# Editing an antibody Fv against an ABM domain-containing protein

The target was an ABM domain-containing protein from Alteromonadales: MQVLELVTFKAKAGTSHEKIIELNELVMEKVKEFQGFIYRSLCYQSTNQSWIDVVYWQDEASAKLAQEQFMQSEVCQQLMSVIDVESTQLQHADILLSSCTQESEQSG

The starting Fv, with its heavy chain (HC) and light chain (LC) each numbered sequentially, was: VH: EVQLVESGGGLVQPGGSLRLSCAASGFTISKSVMHWVRQAPGKGLEWVSAIIPFIDSAYYADSVKGRFTISRDNSKNTLYLQMNSLRAEDTAVYYCARDIYRSADSEEPGFVWGQGTLVTVSS VL: DIQMTQSPSSLSASVGDRVTITCQASQDIDNLLNWYQQKPGKAPKLLIYDADNLQTGVPSRFSGSGSGTDFTFTISSLQPEDIATYYCQQSLLIAFTFGQGTKVEIK

Co-folded model of the target and the binder:
């Protein structure tokens, strides 16, 4: 069963959008290396100044292993220096329906 | 006011085990980055371990990895350090600390420290 | 791990002297460096945060400067109550690290 990983967080006061995006470009390169990675979008919700990181994994086991490996990485620790860790939430959910598949979407 | 009170230190033989406690008041431990830091007699400060709030992930110094476990009990607002396979070089005052650098709601970034609890590992 | 190299390991100075302690990080830590004072039997006390910001209630004779990898801590006019060990500490990573400490004594 494919899994959605939803992470929400706020930036520390004084941290620019550019800094968050820059670090998350490094995060993207790291996360793409993990087995079972499918898709990632980093989003910003201006109405409440909240960041939303959406990741699709092949299964729960892949998501959990990737989480363990990423949390030990230096790039994860650098990201935590610029976000409000106390505001951070992480959730998983089963993906029951999705149009986001590599075989159906790779024709372009 | 934020306050941290360590307890559970004492004398223990090499190879023994001990569990340290850190009671927190004035903030919610389940939402905070928490650390253990130690200081051997006459020596400098050494970071030991940390736990982050949104997952059950922990970080350990190489010197304690595999022997020490950081945990928390949110219902008691208490941080723990389970220390197994203790060695003479683990003798130190152990401090718990709240990491305020990872919080947007503090006016004074830094760390809030407890008073420390002494662990002595000796035959 | 980010190693913090602090110099000197000890120093002795007269009351009124200017005291300087340096700290070098093994990698760029921006301004995420703190300075602590520790007296025997006490927990460390934060003096300077983020390289150059004075903590509330700390005397103005204490100051800090630097960014990147090289940082300096200064006591402009040493007082008898400043006898202590001083530590730098990086806070870029969750797994933060301390310098080895500088013991300051009065001649």
């Amino acid at each position: 069963m494919q899994v959605l990983e939803l992470v929400t967080f706020k930036a520390k006061a004084g941290t620019s959008h550019e800094k968050i995006i820059e670090l998350n470009e490094l995060v993207m390169e790291k996360v793409k290396e993990f087995q079972g990675f499918i898709y990632r979008s980093l989003c910003y919700q201006s109405t409440n100044q909240s960041w939303i990181d959406v990741v699709y994994w092949q299964d729960e086991a892949s998501a959990k292993l990737a989480q363990e490996q990423f949390m030990q990485s230096e790039v994860c620790q650098q990201l935590m220096s610029v976000i409000d860790v106390e505001s951070t939430q992480l959730q998983h959910a089963d993906i029951l329906l999705s149009s986001c598949t590599q075989e159906s979407e790779q024709s372009g | 006011e934020v306050q941290l009170v360590e307890s559970g230190g004492g004398l223990v033989q090499p190879g023994g085990s001990l569990r340290l406690s850190c009671a927190a008041s004035g903030f919610t431990i389940s939402k905070s980055v928490m650390h253990w830091v130690r200081q051997a007699p006459g020596k400098g400060l050494e970071w030991v371990s940390a736990i982050i709030p949104f997952i059950d992930s922990a970080y350990y110094a190489d010197s304690v990895k595999g022997r020490f476990t950081i945990s928390r009990d949110n219902s008691k607002n208490t941080l723990y350090l389970q220390m197994n396979s203790l060695r003479a070089e683990d003798t130190a005052v152990y401090y718990c600390a709240r990491d305020i650098y990872r919080s947007a709601d503090s006016e004074e970034p830094g760390f809030v420290w407890g008073q420390g609890t002494l662990v002595t590992v000796s035959s | 791990d980010i190693q913090m190299t602090q110099s000197p390991s000890s120093l002795s100075a007269s009351v009124g002297d200017r005291v300087t302690i340096t700290c070098q990080a093994s990698q760029d830590i921006d301004n995420l460096l703190n300075w602590y004072q520790q007296k025997p039997g006490k927990a460390p006390k934060l003096l300077i945060y983020d390289a150059d910001n004075l903590q509330t209630g700390v005397p103005s004779r204490f100051s800090g400067s630097g960014s990147g990898t090289d940082f300096t801590f200064t006591i402009s006019s040493l007082q008898p109550e400043d006898i202590a060990t001083y530590y730098c500490q990086q806070s870029l990573l969750i797994a933060f690290t301390f310098g080895q400490g500088t013991k300051v004594e009065i001649k």

All structures and binding changes described here were predicted by computation, and none was checked by measurement.

Design 1. HC K31R yielded a binder predicted to grip the target about as firmly as the starting Fv, which was the first parent sequence. The lysine, in CDR-H1, only grazed target E86, and the arginine did the same. Exchanging one positive side chain for another at the rim of the interface apparently mattered little, and the edit was not kept.

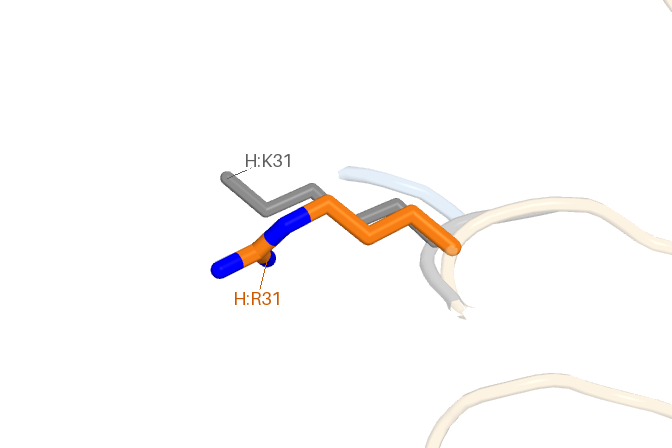
HC K31R, with no target residue near enough to draw; close-ups show the old side chain in gray, the new one in orange and any target residues in blue. Here and below, any dashes link polar atoms that lie close in one sampled model; a bond that most other predictions lack is treated as absent in the text.

Design 2. With HC V33D, predicted binding worsened greatly. The CDR-H1 valine had rested against target V85, a nonpolar helix residue, whereas the edited Fv could not be placed reliably on the target. Burying a carboxylate beside a hydrocarbon side chain strips away its water without supplying a polar partner, which probably explained the loss. The valine stayed.

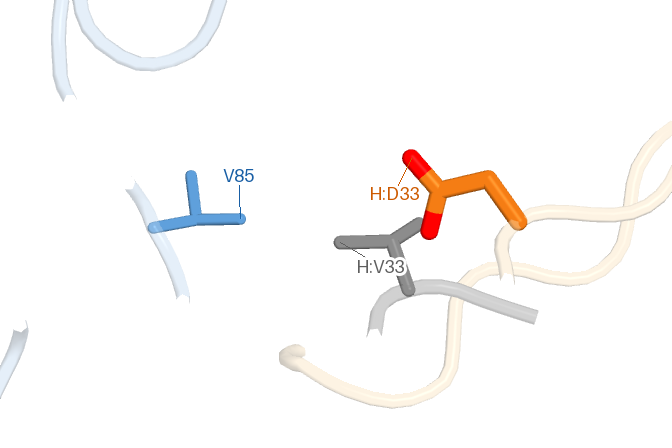
HC V33D beside target V85.

Design 3. The HC Y59R variant was expected to bind far less tightly than the parent sequence. The CDR-H2 tyrosine had lain against target M71, Q72 and Q77 and hydrogen-bonded to the M71 backbone. With arginine, no trustworthy binding arrangement emerged. A flexible, charged side chain was presumably a poor substitute for a flat ring on this helical surface, and the edit was dropped.

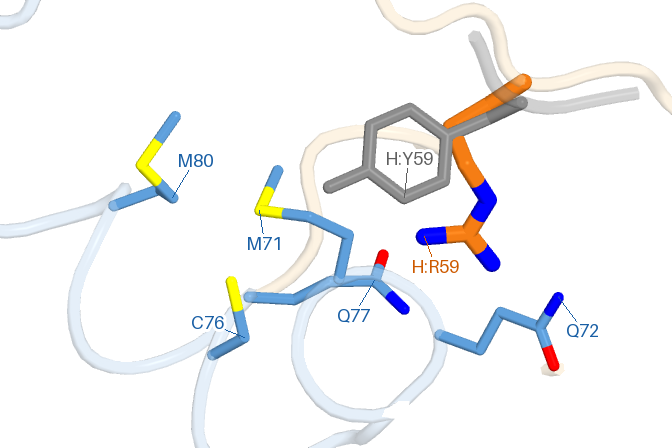
HC Y59R with target M71, Q72, C76, Q77 and M80.

Design 4. LC Q27N gave a binder modelled to hold the target about as firmly as the parent sequence. The CDR-L1 glutamine had hydrogen-bonded to target E74, while asparagine, one carbon shorter, made no lasting contact. The bond seemed dispensable, as often happens where water can take a partner's place. The parent sequence was unchanged.

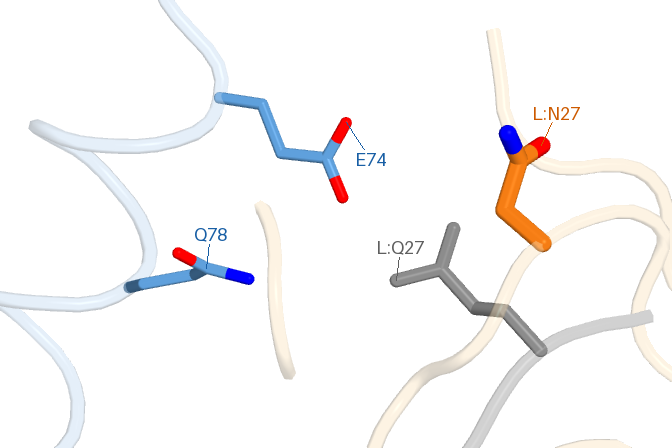
LC Q27N near target E74 and Q78.

Design 5. For HC S57T, the computed verdict was improved binding. Both serine and threonine at this CDR-H2 position sat against target M71. Threonine's extra methyl group may have fitted the nonpolar methionine more snugly or steadied the loop. The gain came even though HC S32 lost its hydrogen bond to target E86, and this design became the parent sequence.

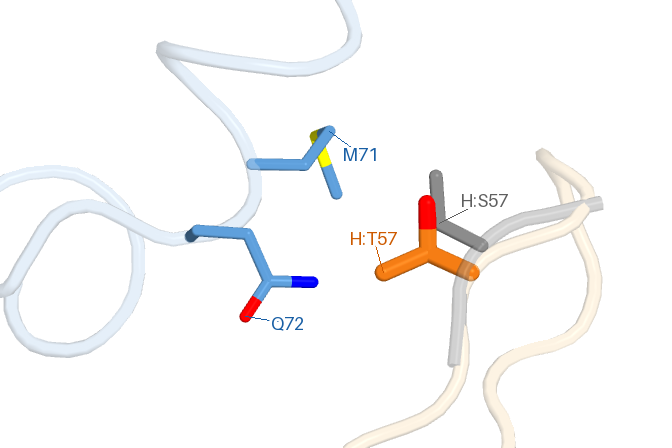
HC S57T beside target M71 and Q72.

Design 6. The HC I52P variant was predicted to bind much less tightly than the parent sequence. Isoleucine in CDR-H2 had touched both M71 and M80 of the target, but proline reached only M71, and nearby HC F54 came away from target V85. Proline is shorter and restricts the backbone, so it may have both removed nonpolar contact and distorted the loop. The return of the bond from HC S32 to target E86 did not compensate, and the edit was discarded.

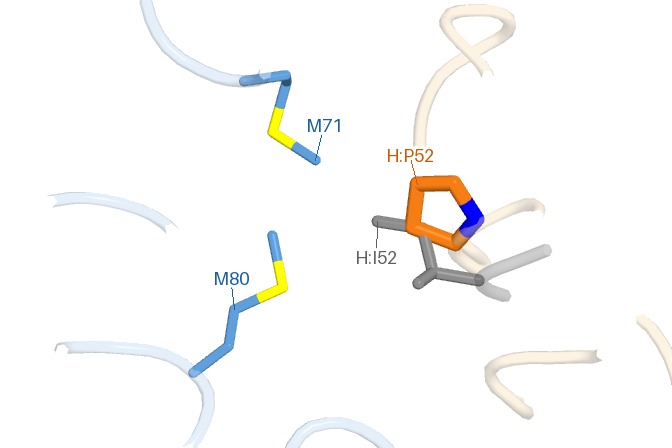
HC I52P with target M71 and M80.

Design 7. HC Y59F produced a binder with a weaker predicted grip than the parent sequence. Phenylalanine kept the ring against target M71, Q72 and Q77 but, lacking the hydroxyl, lost the hydrogen bond to the M71 backbone. Taken with the larger loss for arginine in design 3, this suggested that ring and hydroxyl each contributed. Tyrosine was retained.

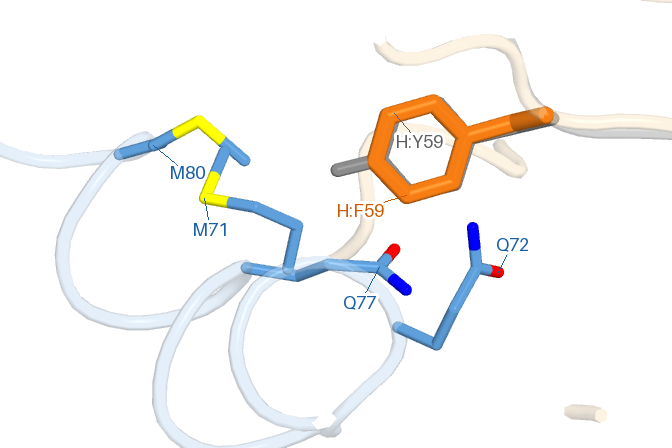
HC Y59F with target M71, Q72, Q77 and M80.

Design 8. With HC I55S, Y59R and Y101W together, computed binding worsened sharply. In the parent sequence, HC I55 in CDR-H2 had leaned on target Q67 and M71, HC Y59 had made its ring contacts and hydrogen bond, and HC Y101 in CDR-H3 had bonded through its backbone to target K12. The edited complex was too uncertain for its contacts to be read. HC Y59R had been very damaging alone and could have accounted for the result, so the other two edits could not be judged. None was kept.

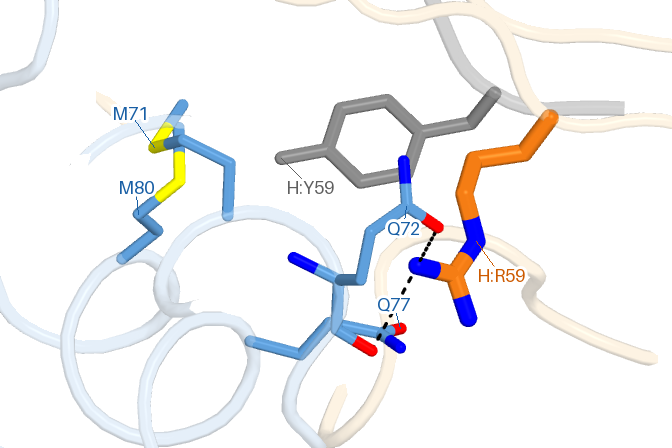
HC Y59R with target M71, Q72, Q77 and M80.

Design 9. The HC S103A variant was expected to bind about as well as the parent sequence. The CDR-H3 serine had only brushed target K12 and D84, and the alanine settled against target E86 instead. A methyl group offers little to an acidic residue, which may be why the new contact brought no clear benefit. Serine stayed.

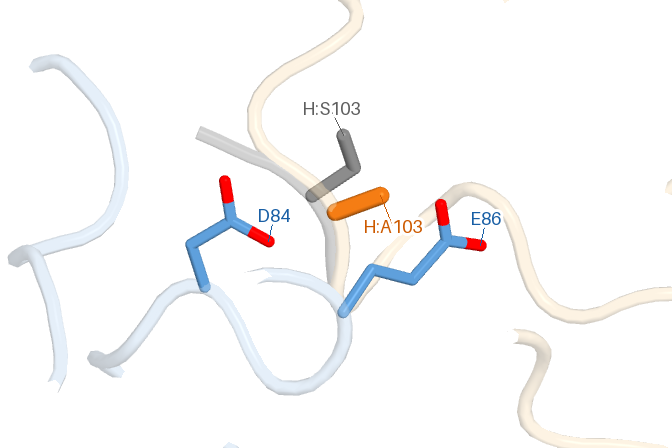
HC S103A near target D84 and E86.

Design 10. LC L32H yielded a binder predicted to grip the target more firmly than the parent sequence. The CDR-L1 leucine had scarcely reached target S81, whereas histidine both pressed against this helix residue and hydrogen-bonded to it. The likely reason for the gain was that the imidazole ring gave the serine a polar partner, which leucine could not. This design became the parent sequence.

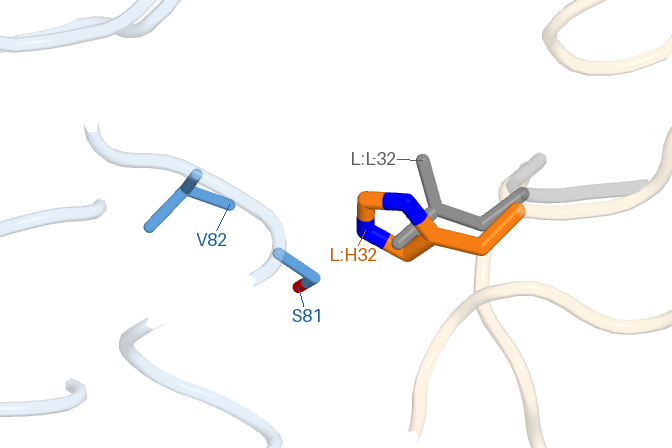
LC L32H beside target S81 and V82.

Design 11. For HC Y101H, the modelled verdict was weaker binding. The backbone hydrogen bond from this position to target K12 gave way to a glancing contact. HC S103 also lost contact with target E86, and LC L93 with target E74, although HC R102 gained a hydrogen bond to the backbone of target M80. Because a side-chain edit disturbed a backbone bond, the tyrosine may have helped position CDR-H3 in this parent sequence. The edit was not adopted from this design.

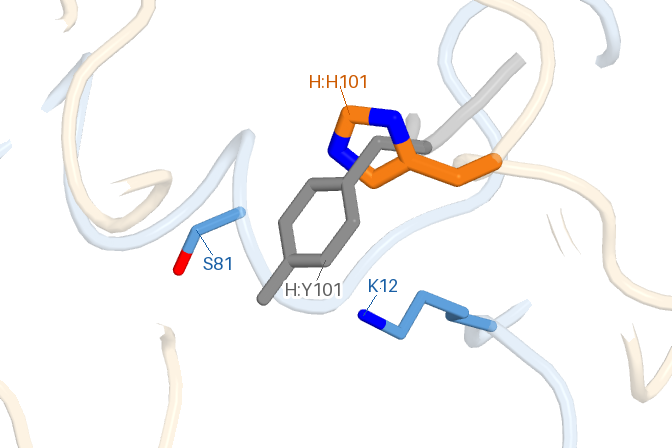
HC Y101H with target K12 and S81.

Design 12. The HC V33I variant was predicted to bind less tightly than the parent sequence. Isoleucine still met target V85, but the backbones of HC A58, Y101 and R102 lost their hydrogen bonds to target Q72, K12 and V85, respectively. HC S103 gained a backbone bond to target A13, and HC A104 came against target K10. The extra bulk may have nudged the neighbouring loops into a less favorable arrangement, a milder penalty than the charge in design 2. Valine was retained.

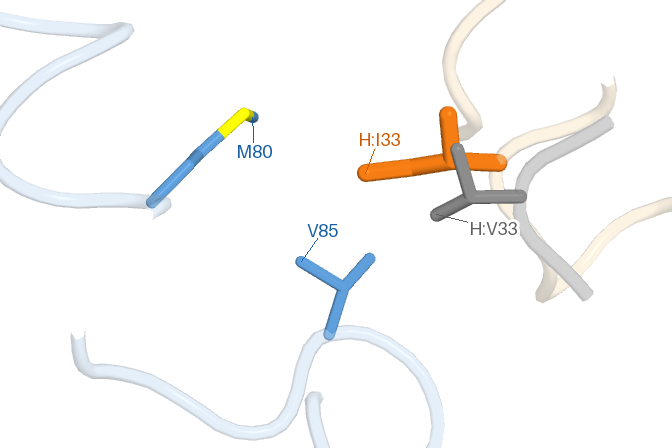
HC V33I with target M80 and V85.

Design 13. HC S32A gave a binder whose computed grip roughly matched that of the parent sequence. This CDR-H1 serine was by now only skimming target E86, and alanine did likewise. The hydroxyl appeared to contribute little, consistent with design 5 having improved while losing its bond. The edit was not carried forward.

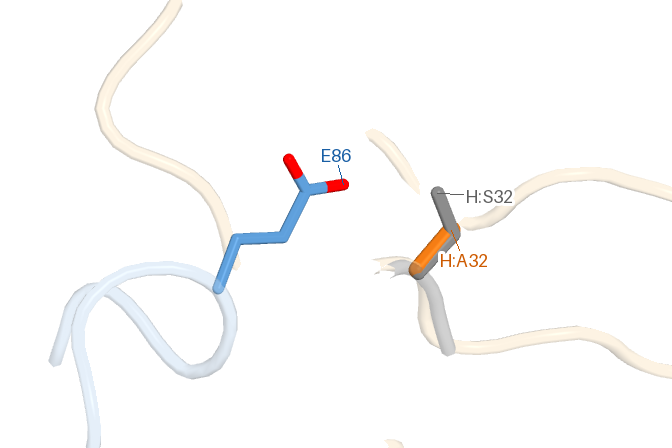
HC S32A near target E86.

Design 14. With HC I55T, HC Y101H and LC I94Y together, predicted binding improved. HC T55 kept the contacts that isoleucine had made with target Q67 and M71. HC H101 lay against target V85, replacing the tyrosine's backbone bond to target K12. In CDR-L3, LC Y94 preserved both the backbone hydrogen bond and the packing with target Q77 but no longer touched target M80. Elsewhere, HC A58 lost its bond to target Q72, HC Y59 its contact with target Q77, and HC R102 its contact with target M80. These changes did not readily explain the gain, and no single edit could be credited. Since HC Y101H alone had been unfavorable, its effect was either altered or outweighed by the others. All three edits entered the parent sequence.

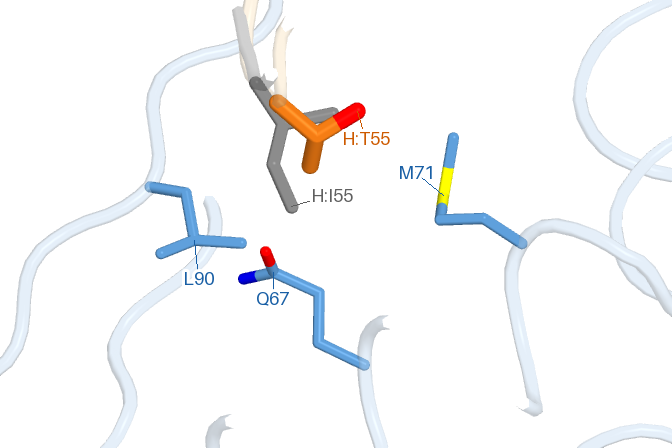
HC I55T with target Q67, M71 and L90.

Design 15. The LC Q55F variant was expected to bind about as tightly as the parent sequence. Neither residue at this CDR-L2 position made a persistent contact with the target, so the new ring presumably had nothing there to engage. Contacts appeared elsewhere, with HC S32 hydrogen-bonding to target E86, HC H101 touching the same residue and HC A104 meeting target K10, but they brought no clear advantage. The edit was left out.

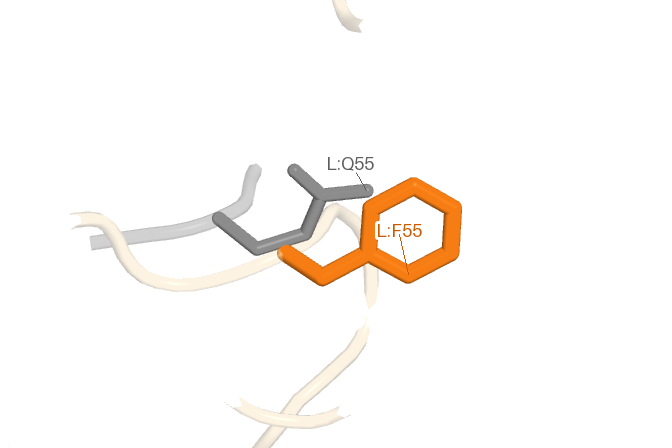
LC Q55F, with no target residue close enough to be shown.

Design 16. HC R102Q yielded a binder modelled to grip about as firmly as the parent sequence. The CDR-H3 arginine now lay against A13 in a target loop, joined to it by a hydrogen bond between the two backbones, and glutamine preserved both interactions. The contact seemed to depend on the main chain more than on the positive charge. Arginine stayed.

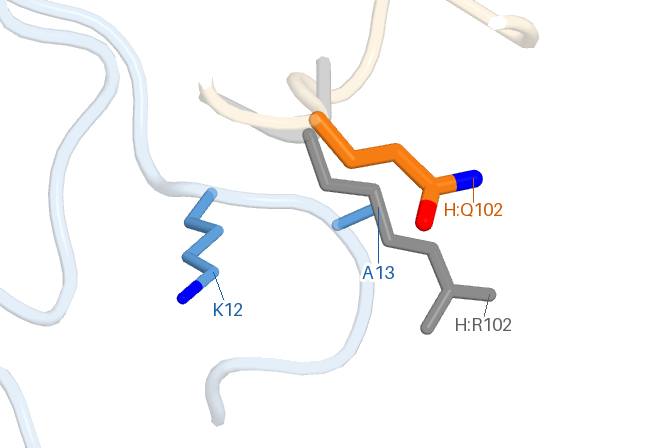
HC R102Q beside target K12 and A13.

Design 17. With HC K31R, HC V33I and LC D52T together, computed binding held steady. HC R31 grazed target V85 as well as E86, HC I33 met target V85 as valine had, and position 52 in LC CDR-L2 had no stable target contact before or after. HC S32 regained its bond to target E86. The penalty for HC V33I in design 12 was not evident here, perhaps because the changed parent sequence accommodated it or the accompanying edits offset it. None of the three was kept.

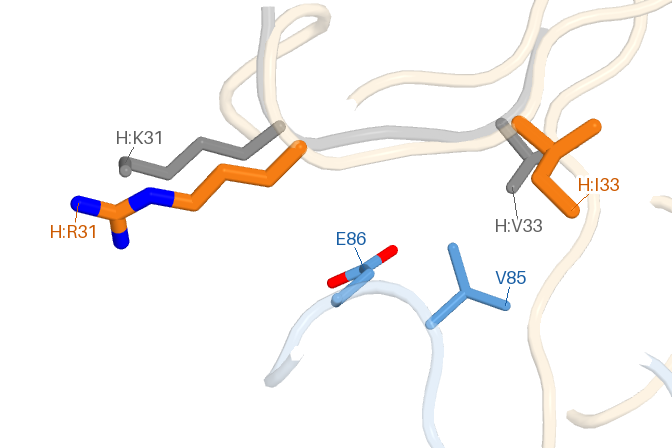
HC V33I and HC K31R with target V85 and E86.

The best overall was design 14, which carried HC I55T, S57T and Y101H with LC L32H and I94Y. It was predicted to bind far better than the starting Fv, and its interface was modelled with confidence.

Its sequence was: VH: EVQLVESGGGLVQPGGSLRLSCAASGFTISKSVMHWVRQAPGKGLEWVSAIIPFTDTAYYADSVKGRFTISRDNSKNTLYLQMNSLRAEDTAVYYCARDIHRSADSEEPGFVWGQGTLVTVSS VL: DIQMTQSPSSLSASVGDRVTITCQASQDIDNHLNWYQQKPGKAPKLLIYDADNLQTGVPSRFSGSGSGTDFTFTISSLQPEDIATYYCQQSLLYAFTFGQGTKVEIK

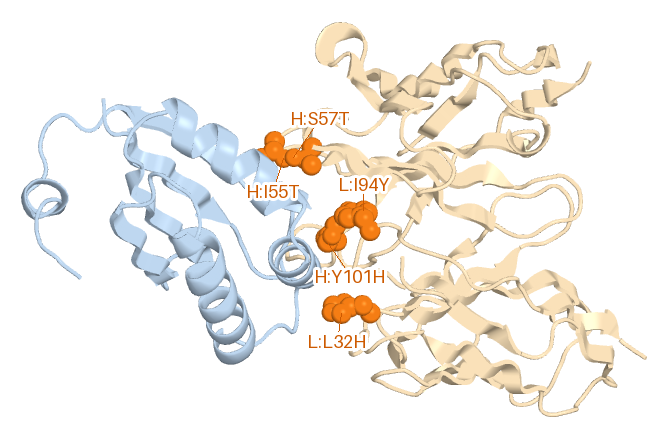
The whole final complex, with the target in pale blue, the binder in pale orange and the side chains that differ from the start as orange spheres.

The predictions favored a binder that covered the target's nonpolar M71, M80 and V85 with closely fitting, uncharged side chains. CDR-H2 supplied much of that cover, with isoleucine at HC 52 spanning both methionines, HC P53 and F54 meeting V85, and threonine preferred to serine at HC 57. At HC 59 they favored tyrosine, apparently for both its ring and its hydrogen bond to the target backbone, and at HC 33 valine was the safest choice.

Around this core, they favored histidine at LC 32 as a polar partner for target S81. The best model also had salt bridges from HC R98 to target E86 and from LC D50 to target K12, though neither was tested by an edit. HC T55, HC H101 and LC Y94 were supported only as a set. The substitutions tried at HC 31, 32, 102 and 103 and at LC 27 and 55 made little difference. The predictions argued most strongly against aspartate at HC 33, arginine at HC 59 and proline at HC 52, and also against removing the hydroxyl of HC Y59 or making HC V33I or Y101H alone.